# Side-chain chemistry at a minibinder interface with archaeal NusA

A protein surface rich in glycine offers a binder few side chains to grip. The site considered here, on the probable transcription termination protein NusA from Methanomicrobia, combined such a loop with exposed isoleucines and charges of both signs. A helical binder therefore had to fit bare backbone, cover nonpolar surface and accommodate charged groups at once. All structures and binding outcomes below were computed by a predictive model, and none was measured experimentally.

Target sequence, possibly a single domain: MMTLKLNTENIRYINIFEDITGTKVKDCIVDNEMNKIIVVVEQGKIGRAIGKGGSNIKKIKRLLNKNIEIIEYSSDIMEFITNIMGNICVKNVRILEKNGKKCVYIEVPQKEKGIAIGKRGQRIKKVKMLLRRNQNIDDVVIS

Starting minibinder, 80 residues: NEEAEEELDTLYSAASLFLRYVREAFRKGELKDEEDRKESIENLEEFIRVLRELMKENGIKSEEAEKIIKQLEEMAEELQ

The predicted pose of the binder on its target:
Amino acid sequence: MMTLKLNTENIRYINIFEDITGTKVKDCIVDNEMNKIIVVVEQGKIGRAIGKGGSNIKKIKRLLNKNIEIIEYSSDIMEFITNIMGNICVKNVRILEKNGKKCVYIEVPQKEKGIAIGKRGQRIKKVKMLLRRNQNIDDVVIS
Amino acid sequence: NEEAEEELDTLYSAASLFLRYVREAFRKGELKDEEDRKESIENLEEFIRVLRELMKENGIKSEEAEKIIKQLEEMAEELQ
């Protein structure tokens, strides 16, 4: 199943990405402040999306004049969290439900907490958005 | 020049993403098929080639790029 934000800008980016990479997009988030798009690609296709030596990413960046971040979708929430967190070590994940709201607690090494939250909380905002849109998670806490 | 450094940043980010993907697939035992390993090795080596070529042709020195190249080499060796 695919959750897409339906507006003209996202649809254009999705079409170009899918045409160049031959992969299916699960979600596309536009961050105009960072001049960046975040693309969630179908599971198992991240290597195809990147292209040999980064060839596809270079072409997309050139055509769109935007930075691109690619995240692999996973139906397994633990795997998807790991994919979102990237190079940040995920020591443990707890999912708690209270009053019909799901909150994910992601434990990271103490040294990496600042990186996980990001300047002015920009990274944790991205993590929250991706998990909300793709896994129905209402909140995320870095512990 | 700024255009070359921007391209280096783009390639660095792509290489880092691919390296993480390969490390995870290797950790999960998902690279047991010889053709999949060969394809991954070829792409790791292609990243190494394009990163080095870009830096050499433009006189760019980058500690981050040298570190990722070493990691790409180590992963490629592990897959063989």
């Amino acid at each position: 199943m695919m959750t897409l934000k339906l507006n003209t800008e996202n649809i254009r980016y999705i079409n170009i990405f899918e045409d160049i990479t031959g992969t299916k997009v699960k979600d596309c988030i536009v961050d105009n402040e960072m001049n960046k798009i975040i693309v969630v690609v179908e599971q198992g296709k991240i290597g195809r999306a990147i292209g040999k030596g980064g060839s596809n990413i270079k072409k997309i960046k050139r055509l769109l004049n935007k930075n691109i971040e690619i995240i692999e979708y996973s139906s397994d929430i633990m795997e998807f969290i790991t994919n979102i967190m990237g190079n940040i070590c995920v020591k443990n994940v707890r999912i708690l439900e209270k009053n019909g709201k799901k909150c994910v607690y992601i434990e990271v090494p103490q040294k990496e907490k600042g990186i996980a939250i990001g300047k002015r909380g920009q990274r944790i905002k991205k993590v929250k958005m991706l998990l909300r849109r793709n896994q129905n998670i209402d909140d995320v806490v870095i512990s | 020049n700024e255009e070359a450094e921007e391209e280096l940043d783009t390639l660095y980010s792509a290489a880092s993403l691919f390296l993480r993907y390969v490390r995870e697939a290797f950790r999960k035992g998902e690279l047991k098929d010889e053709e999949d390993r060969k394809e991954s090795i070829e792409n790791l080596e292609e990243f190494i080639r394009v990163l080095r070529e870009l830096m050499k042709e433009n006189g760019i020195k980058s500690e981050e790029a040298e570190k990722i190249i070493k990691q790409l080499e180590e992963m490629a060796e592990e897959l063989q």

All mutations were in the binder. Each mutant was built from and compared with the current lead, initially the starting design, and was retained only where stated.

## The basic helix and the glycine-rich loop

The E6D mutation shortened a helix 1 glutamate that lay against target K61 and formed a salt bridge with it. Predicted binding strength grew, and this mutant became the current lead. D6 kept the salt bridge, while binder T10 gained a hydrogen bond to K61 and binder E7 settled against target K58. The shorter acid may have positioned K61 better for its neighbors.

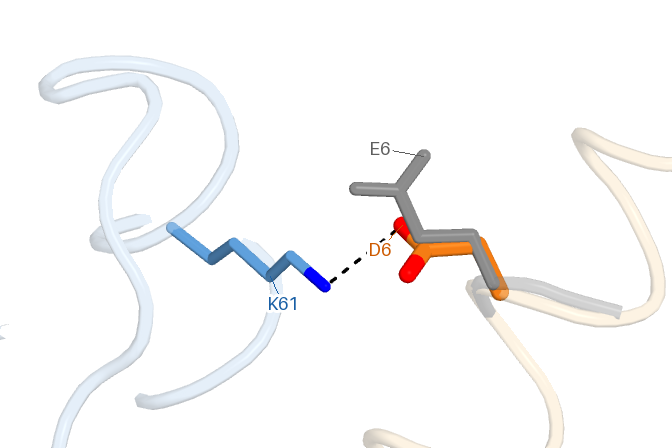
E6D beside target K61, with the old side chain in gray, the new one in orange and target residues in blue. Each close-up shows one of several predicted models, with close polar atoms joined by dashes; the text counts only contacts that most of the models share.

E64A removed an acid from helix 3 that had no persistent contact with the target. Engineered into the current lead, it preserved predicted binding. Alanine was likewise uninvolved, and binder E7 lost its close fit against target K58 without evident cost.

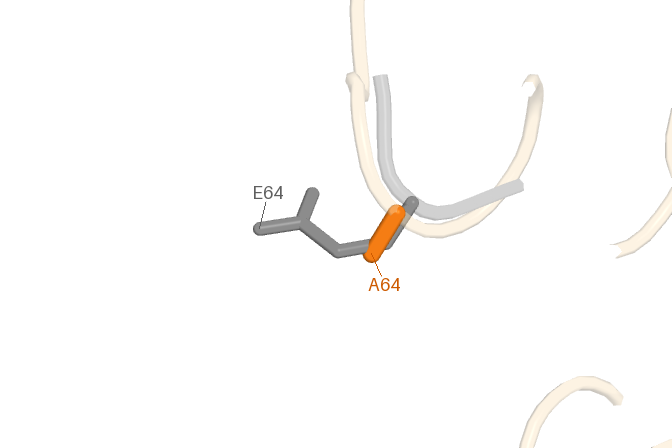
E64A, with no target residue near enough to draw.

The next mutant combined L11H, K28D and E46H. In helix 1, L11 had leaned on target K58 and K28 had paired with target E79; in helix 2, E46 had rested against target K52 and G53. Adding these mutations was expected to make binding far weaker. No reliable pose emerged. Placing an acid opposite E79 could have caused repulsion, but the individual effects were not separable.

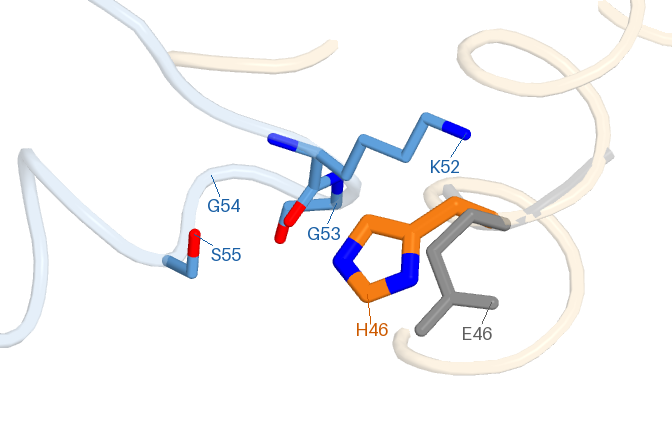
E46H, with the mutant laid onto the earlier design's pose, near target K52, G53, G54 and S55.

D6H, E46D and F47L together altered the partner of target K61, the glutamate over target K52 and G53, and a helix 2 ring covering target I50, G53 and G54. The resulting complex was predicted to be far looser than that of the current lead, and its geometry was uncertain. A lost charge pair and reduced coverage of the loop were both plausible causes.

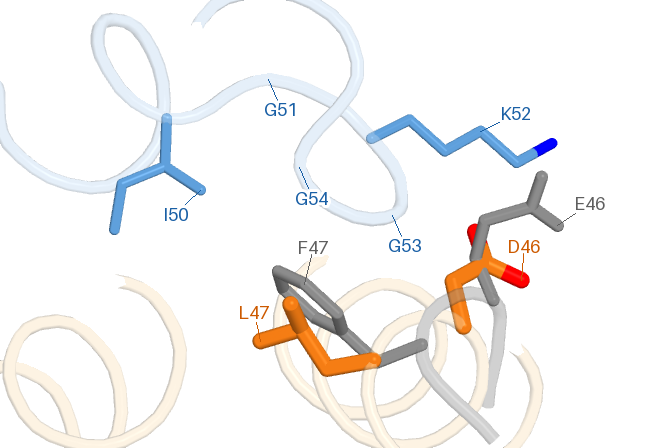
F47L and E46D beside target I50 and the G51–G54 loop.

## Helix 2 and the approach to the loop

L54V shortened a helix 2 leucine that did not engage the target. Next to the current lead, this mutant was modelled to bind about equally well. Valine also stayed clear of the interface, which probably explained the tolerance.

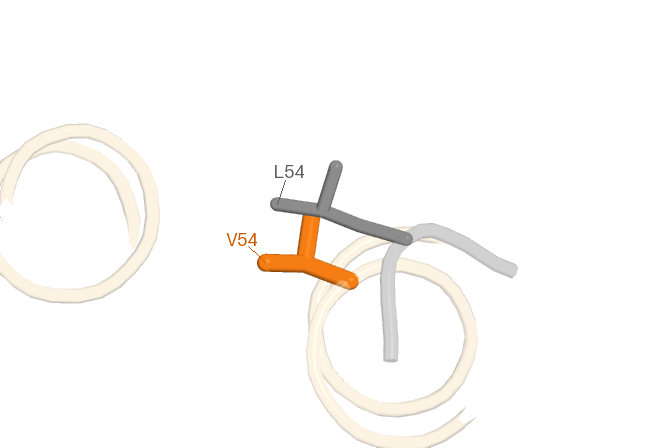
L54V, with no target residue within drawing range.

E34K reversed the charge at another helix 2 position lacking stable target contacts. Per the model, binding moved neither up nor down. K34 found no partner, and the salt bridge between binder E42 and target K52 disappeared, suggesting that this pair contributed little.

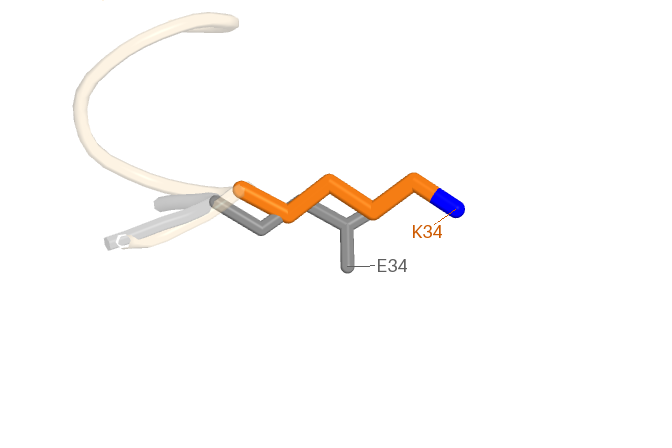
E34K, with no target residue close enough to show.

Y21H, E46D and F47W were introduced together. Y21, in helix 1, had lain against target I46 and E72, while binder E46 and F47 had covered the loop and neighboring target I50. Predicted binding strength shrank sharply, and the model could not place the binder with confidence. Tryptophan might have crowded the loop, although E46D, shared with the D6H-containing mutant, and Y21H were also candidates.

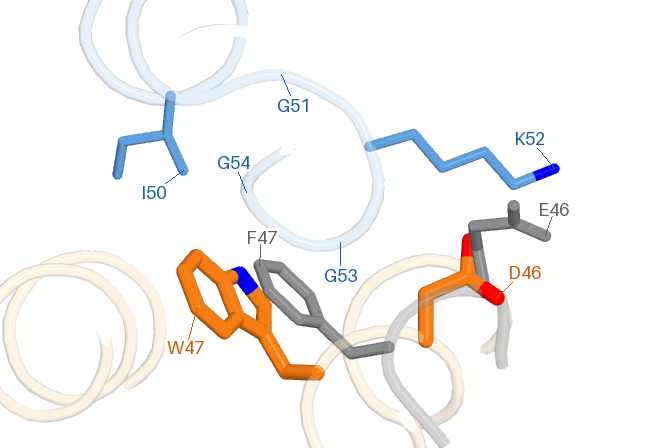
F47W and E46D near target I50, G51, K52, G53 and G54.

E42N neutralized the helix 2 acid that formed a salt bridge with target K52. In the current lead, this mutation left computed binding essentially intact. Asparagine only grazed K52, again implying that the bridge was dispensable, as solvent-exposed ion pairs often are.

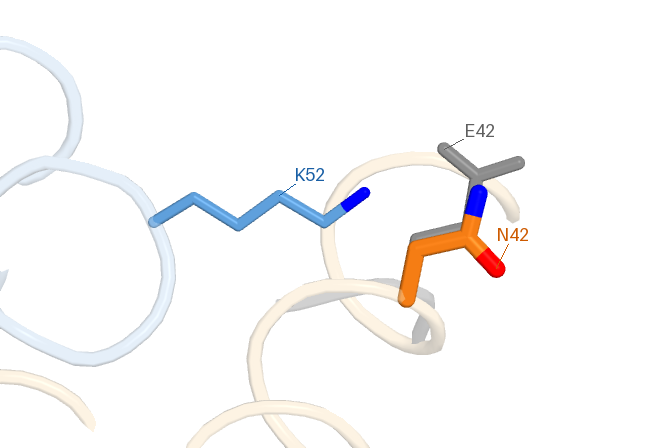
E42N beside target K52.

## Helix 1 and the interface periphery

S13E replaced a helix 1 serine that made no lasting contact with the target. Adding it was predicted to make binding tighter, and the mutant became the current lead. E13 acquired no stable partner, so contacts did not explain the gain. Glutamate's greater helix propensity or long-range attraction to target lysines could have contributed.

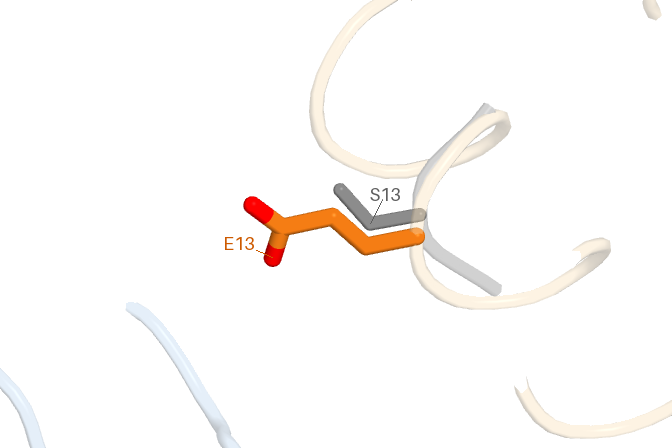
S13E, with no target residue near enough to appear.

E78I exchanged a helix 3 glutamate outside the interface for a hydrophobic residue. The modelled complex was about as tight as with the current lead. Isoleucine did not engage the target either, so it presumably had no target surface to bury.

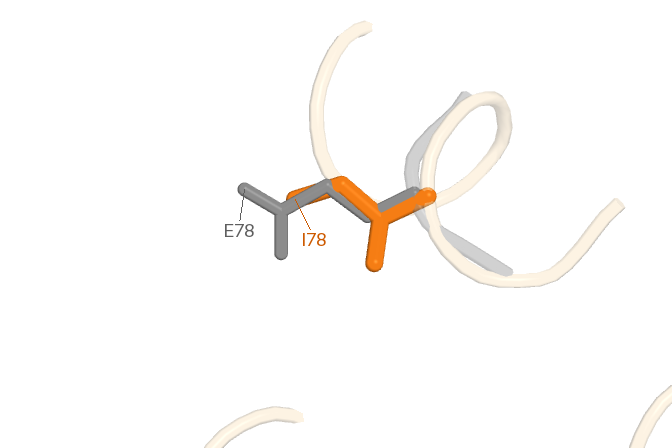
E78I, with no target residue in drawing range.

E7D shortened the helix 1 acid that rested against target K58 and paired with its charge. Compared with the current lead, the mutant was predicted to bind similarly. D7 bridged target K58 and R62, binder E3 also paired with R62, and binder L11 and V50 met target G54 and G53, respectively. These additional contacts brought no evident advantage.

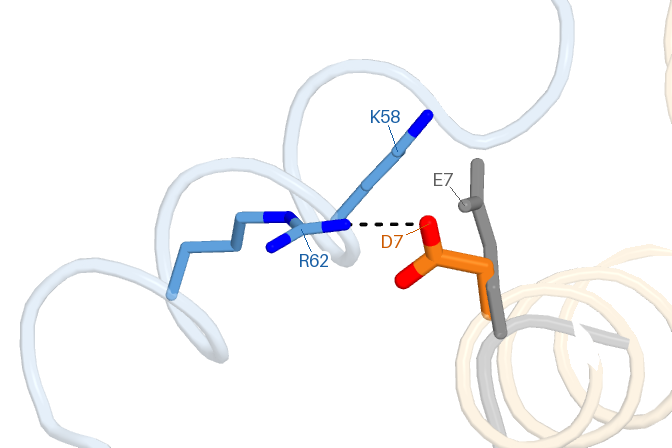
E7D with target K58 and R62.

F18Y, E24K and A65V were combined next. F18, in helix 1, had covered target G47 and I50, whereas E24 in helix 1 and A65 in helix 3 had no regular partners on the target. In the model, binding stayed level. Y18 kept the ring's contacts, and V65 remained uninvolved. K24 formed salt bridges with target E72 and E79 and a hydrogen bond to target N83. Either these added little or another mutation offset them.

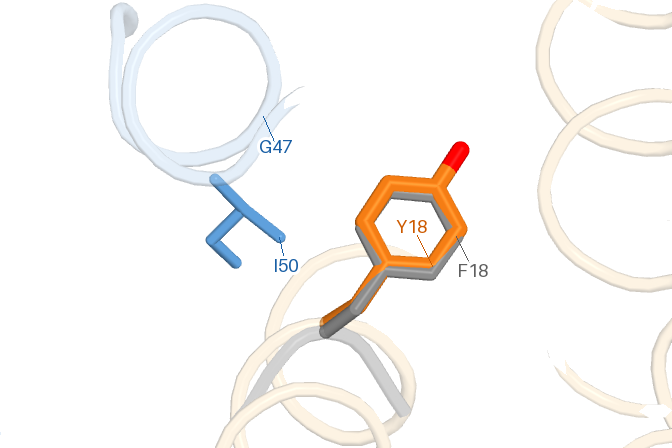
F18Y against target G47 and I50.

E42D kept the negative charge that paired with target K52 but shortened its reach. Predicted binding strength persisted. Aspartate made only marginal contact with K52, agreeing with E42N that this salt bridge was probably optional.

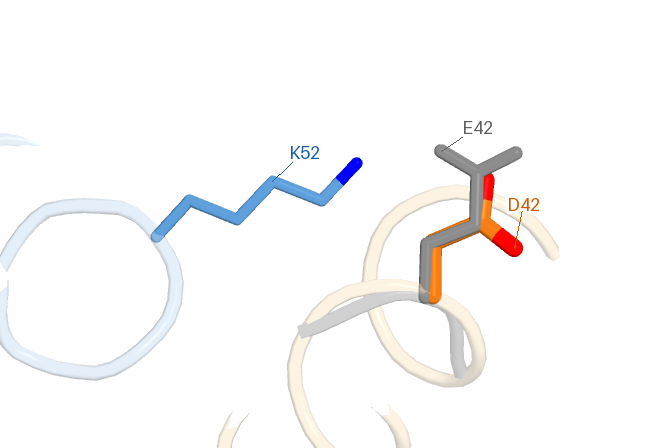
E42D near target K52.

E24K, A25L and E39G changed two helix 1 positions and one in helix 2, none of which had consistently touched the target. Engineered into the current lead, they tightened predicted binding, and all three were carried forward. K24 paired with target E72 and E79, while L25 and G39 stayed out of contact. Binder R20 gained close contact and a hydrogen bond with target N87, and binder Y21 hydrogen-bonded to the backbone of target G44. Charge complementarity was an attractive explanation, but E24K had also appeared in a neutral mutant and was never tested alone.

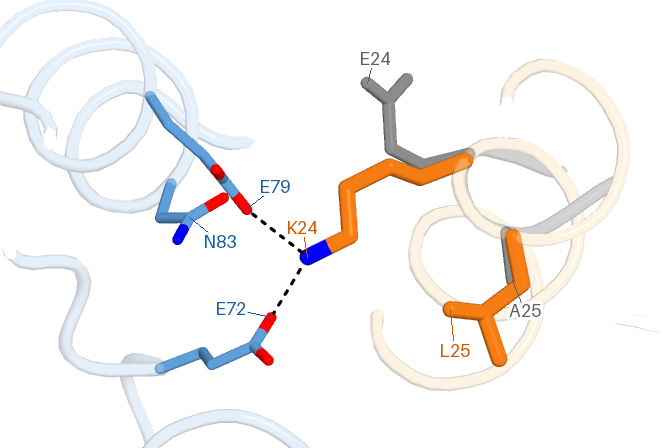
E24K and A25L near target E72, E79 and N83.

E7D was then introduced into this new lead, where E7 still lay against target K58 in a salt bridge. The mutation was expected to make binding no different. D7 now paired with target R62 instead, suggesting that either basic neighbor could satisfy an acid here.

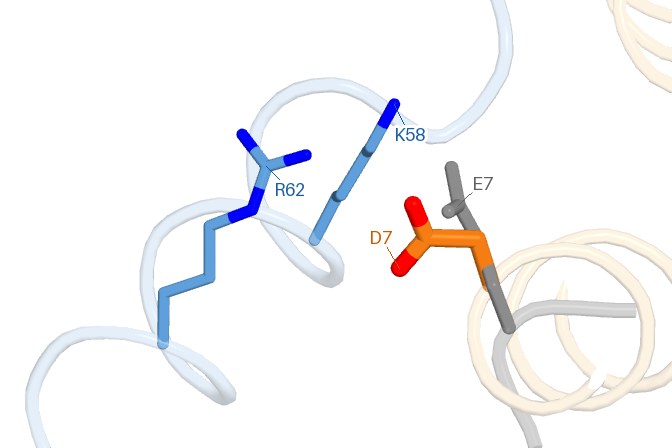
E7D in the updated lead, with target K58 and R62.

## The isoleucine patch and its borders

F18H placed a smaller, more polar ring at the position covering target G47 and I50. The complex was predicted to be looser than with the current lead. Histidine scarcely reached I50, and binder N43 lost a hydrogen bond to the backbone of target G51. Since tyrosine had maintained the contacts in a neutral combination, this patch appeared to prefer a larger, less polar ring.

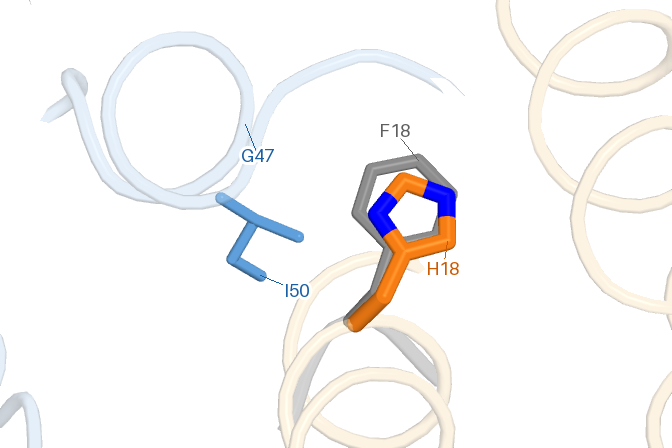
F18H near target G47 and I50.

T10Y, L17I and E46N formed the next mutant. T10 had touched and hydrogen-bonded to target K61, L17 in helix 1 had nestled among target I46, I50 and I70, and binder E46 had lain over target K52 and G53. Next to the current lead, it was modelled to bind far worse. Y10 leaned on target K58 and K61 without the hydrogen bond, I17 no longer reached I70, and N46 merely brushed the loop. Binder Y21 gained contact with target G47, but binder L11 left K58, binder S16 lost its hydrogen bond to target N87, and binder R20 fitted less closely against N87. These dispersed losses could not be assigned to one mutation.

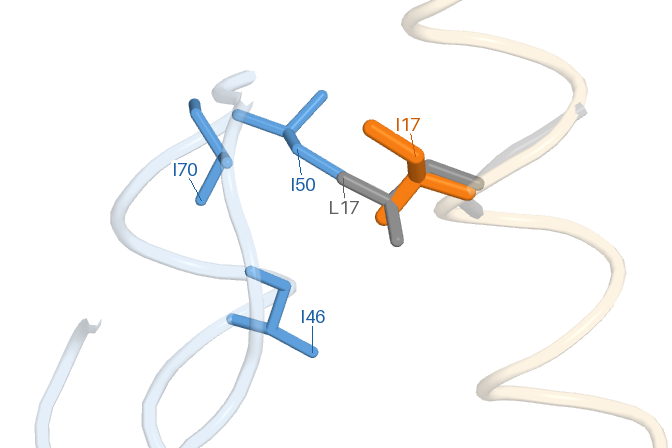
L17I among target I46, I50 and I70.

D6Y, L17I and R20L altered the acid paired with target K61, the leucine in the isoleucine patch, and the helix 1 arginine that lay along target G86 and N87 and hydrogen-bonded to the latter. Per the model, binding moved downward. Y6 and L20 retained nonpolar contacts but lost the polar ones. Again I17 missed target I70 and the bond from binder S16 to N87 vanished, hinting that β-branching suited position 17 poorly, although L17I was never isolated.

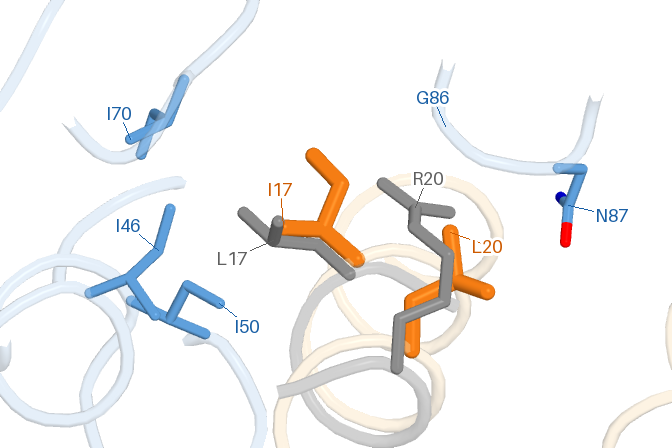
L17I and R20L with target I46, I50, I70, G86 and N87.

F47E put a charge in place of the binder ring spanning target I50, G53 and G54. Predicted binding strength shrank. Glutamate touched G53 and hydrogen-bonded to the G54 backbone but left I50. Binder Y21 gained contact with target G44, whereas binder N43 lost its contact with target K52 and its hydrogen bonds to the backbone of target G51 and G53. The phenyl ring had probably both covered I50 and helped seat helix 2 on the loop.

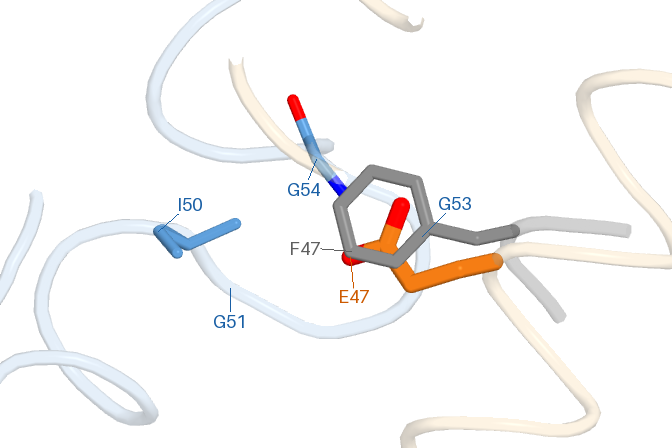
F47E beside target I50, G51, G53 and G54.

## The complete interface

The best design carried E6D, S13E, E24K, A25L and E39G. Its predicted binding was far better than that of the starting design, and its interface was modelled with confidence.

Final sequence: NEEAEDELDTLYEAASLFLRYVRKLFRKGELKDEEDRKGSIENLEEFIRVLRELMKENGIKSEEAEKIIKQLEEMAEELQ

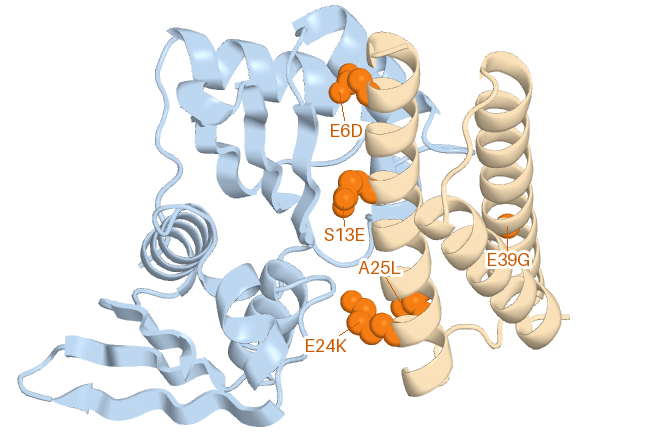
The final complex, with the target in pale blue, the binder in pale orange and side chains differing from the start as orange spheres.

The predictions favored a nonpolar center, with binder L17, F18, Y21 and F47 covering the target surface around I46, I50 and I70. They disfavored histidine at position 18 and glutamate at 47. Along the target's glycine-rich loop, they favored keeping binder N43 for backbone hydrogen bonds and binder E46 for close contact. Every mutant altering E46 was predicted to bind far worse, although each carried other mutations.

At the edges, the favored binder offered D6 and T10 to target K61, an acid at position 7 to target K58 or R62, K24 and K28 to the target's E72/E79 patch, and S16 and R20 to target N87. Glutamate was preferred to serine at binder position 13 despite making no stable contact. Binder position 42 and the tested helix 3 sites appeared permissive. Overall, the predictions favored matching the peripheral charges while avoiding mutations that uncovered the isoleucines or loosened the fit against the loop.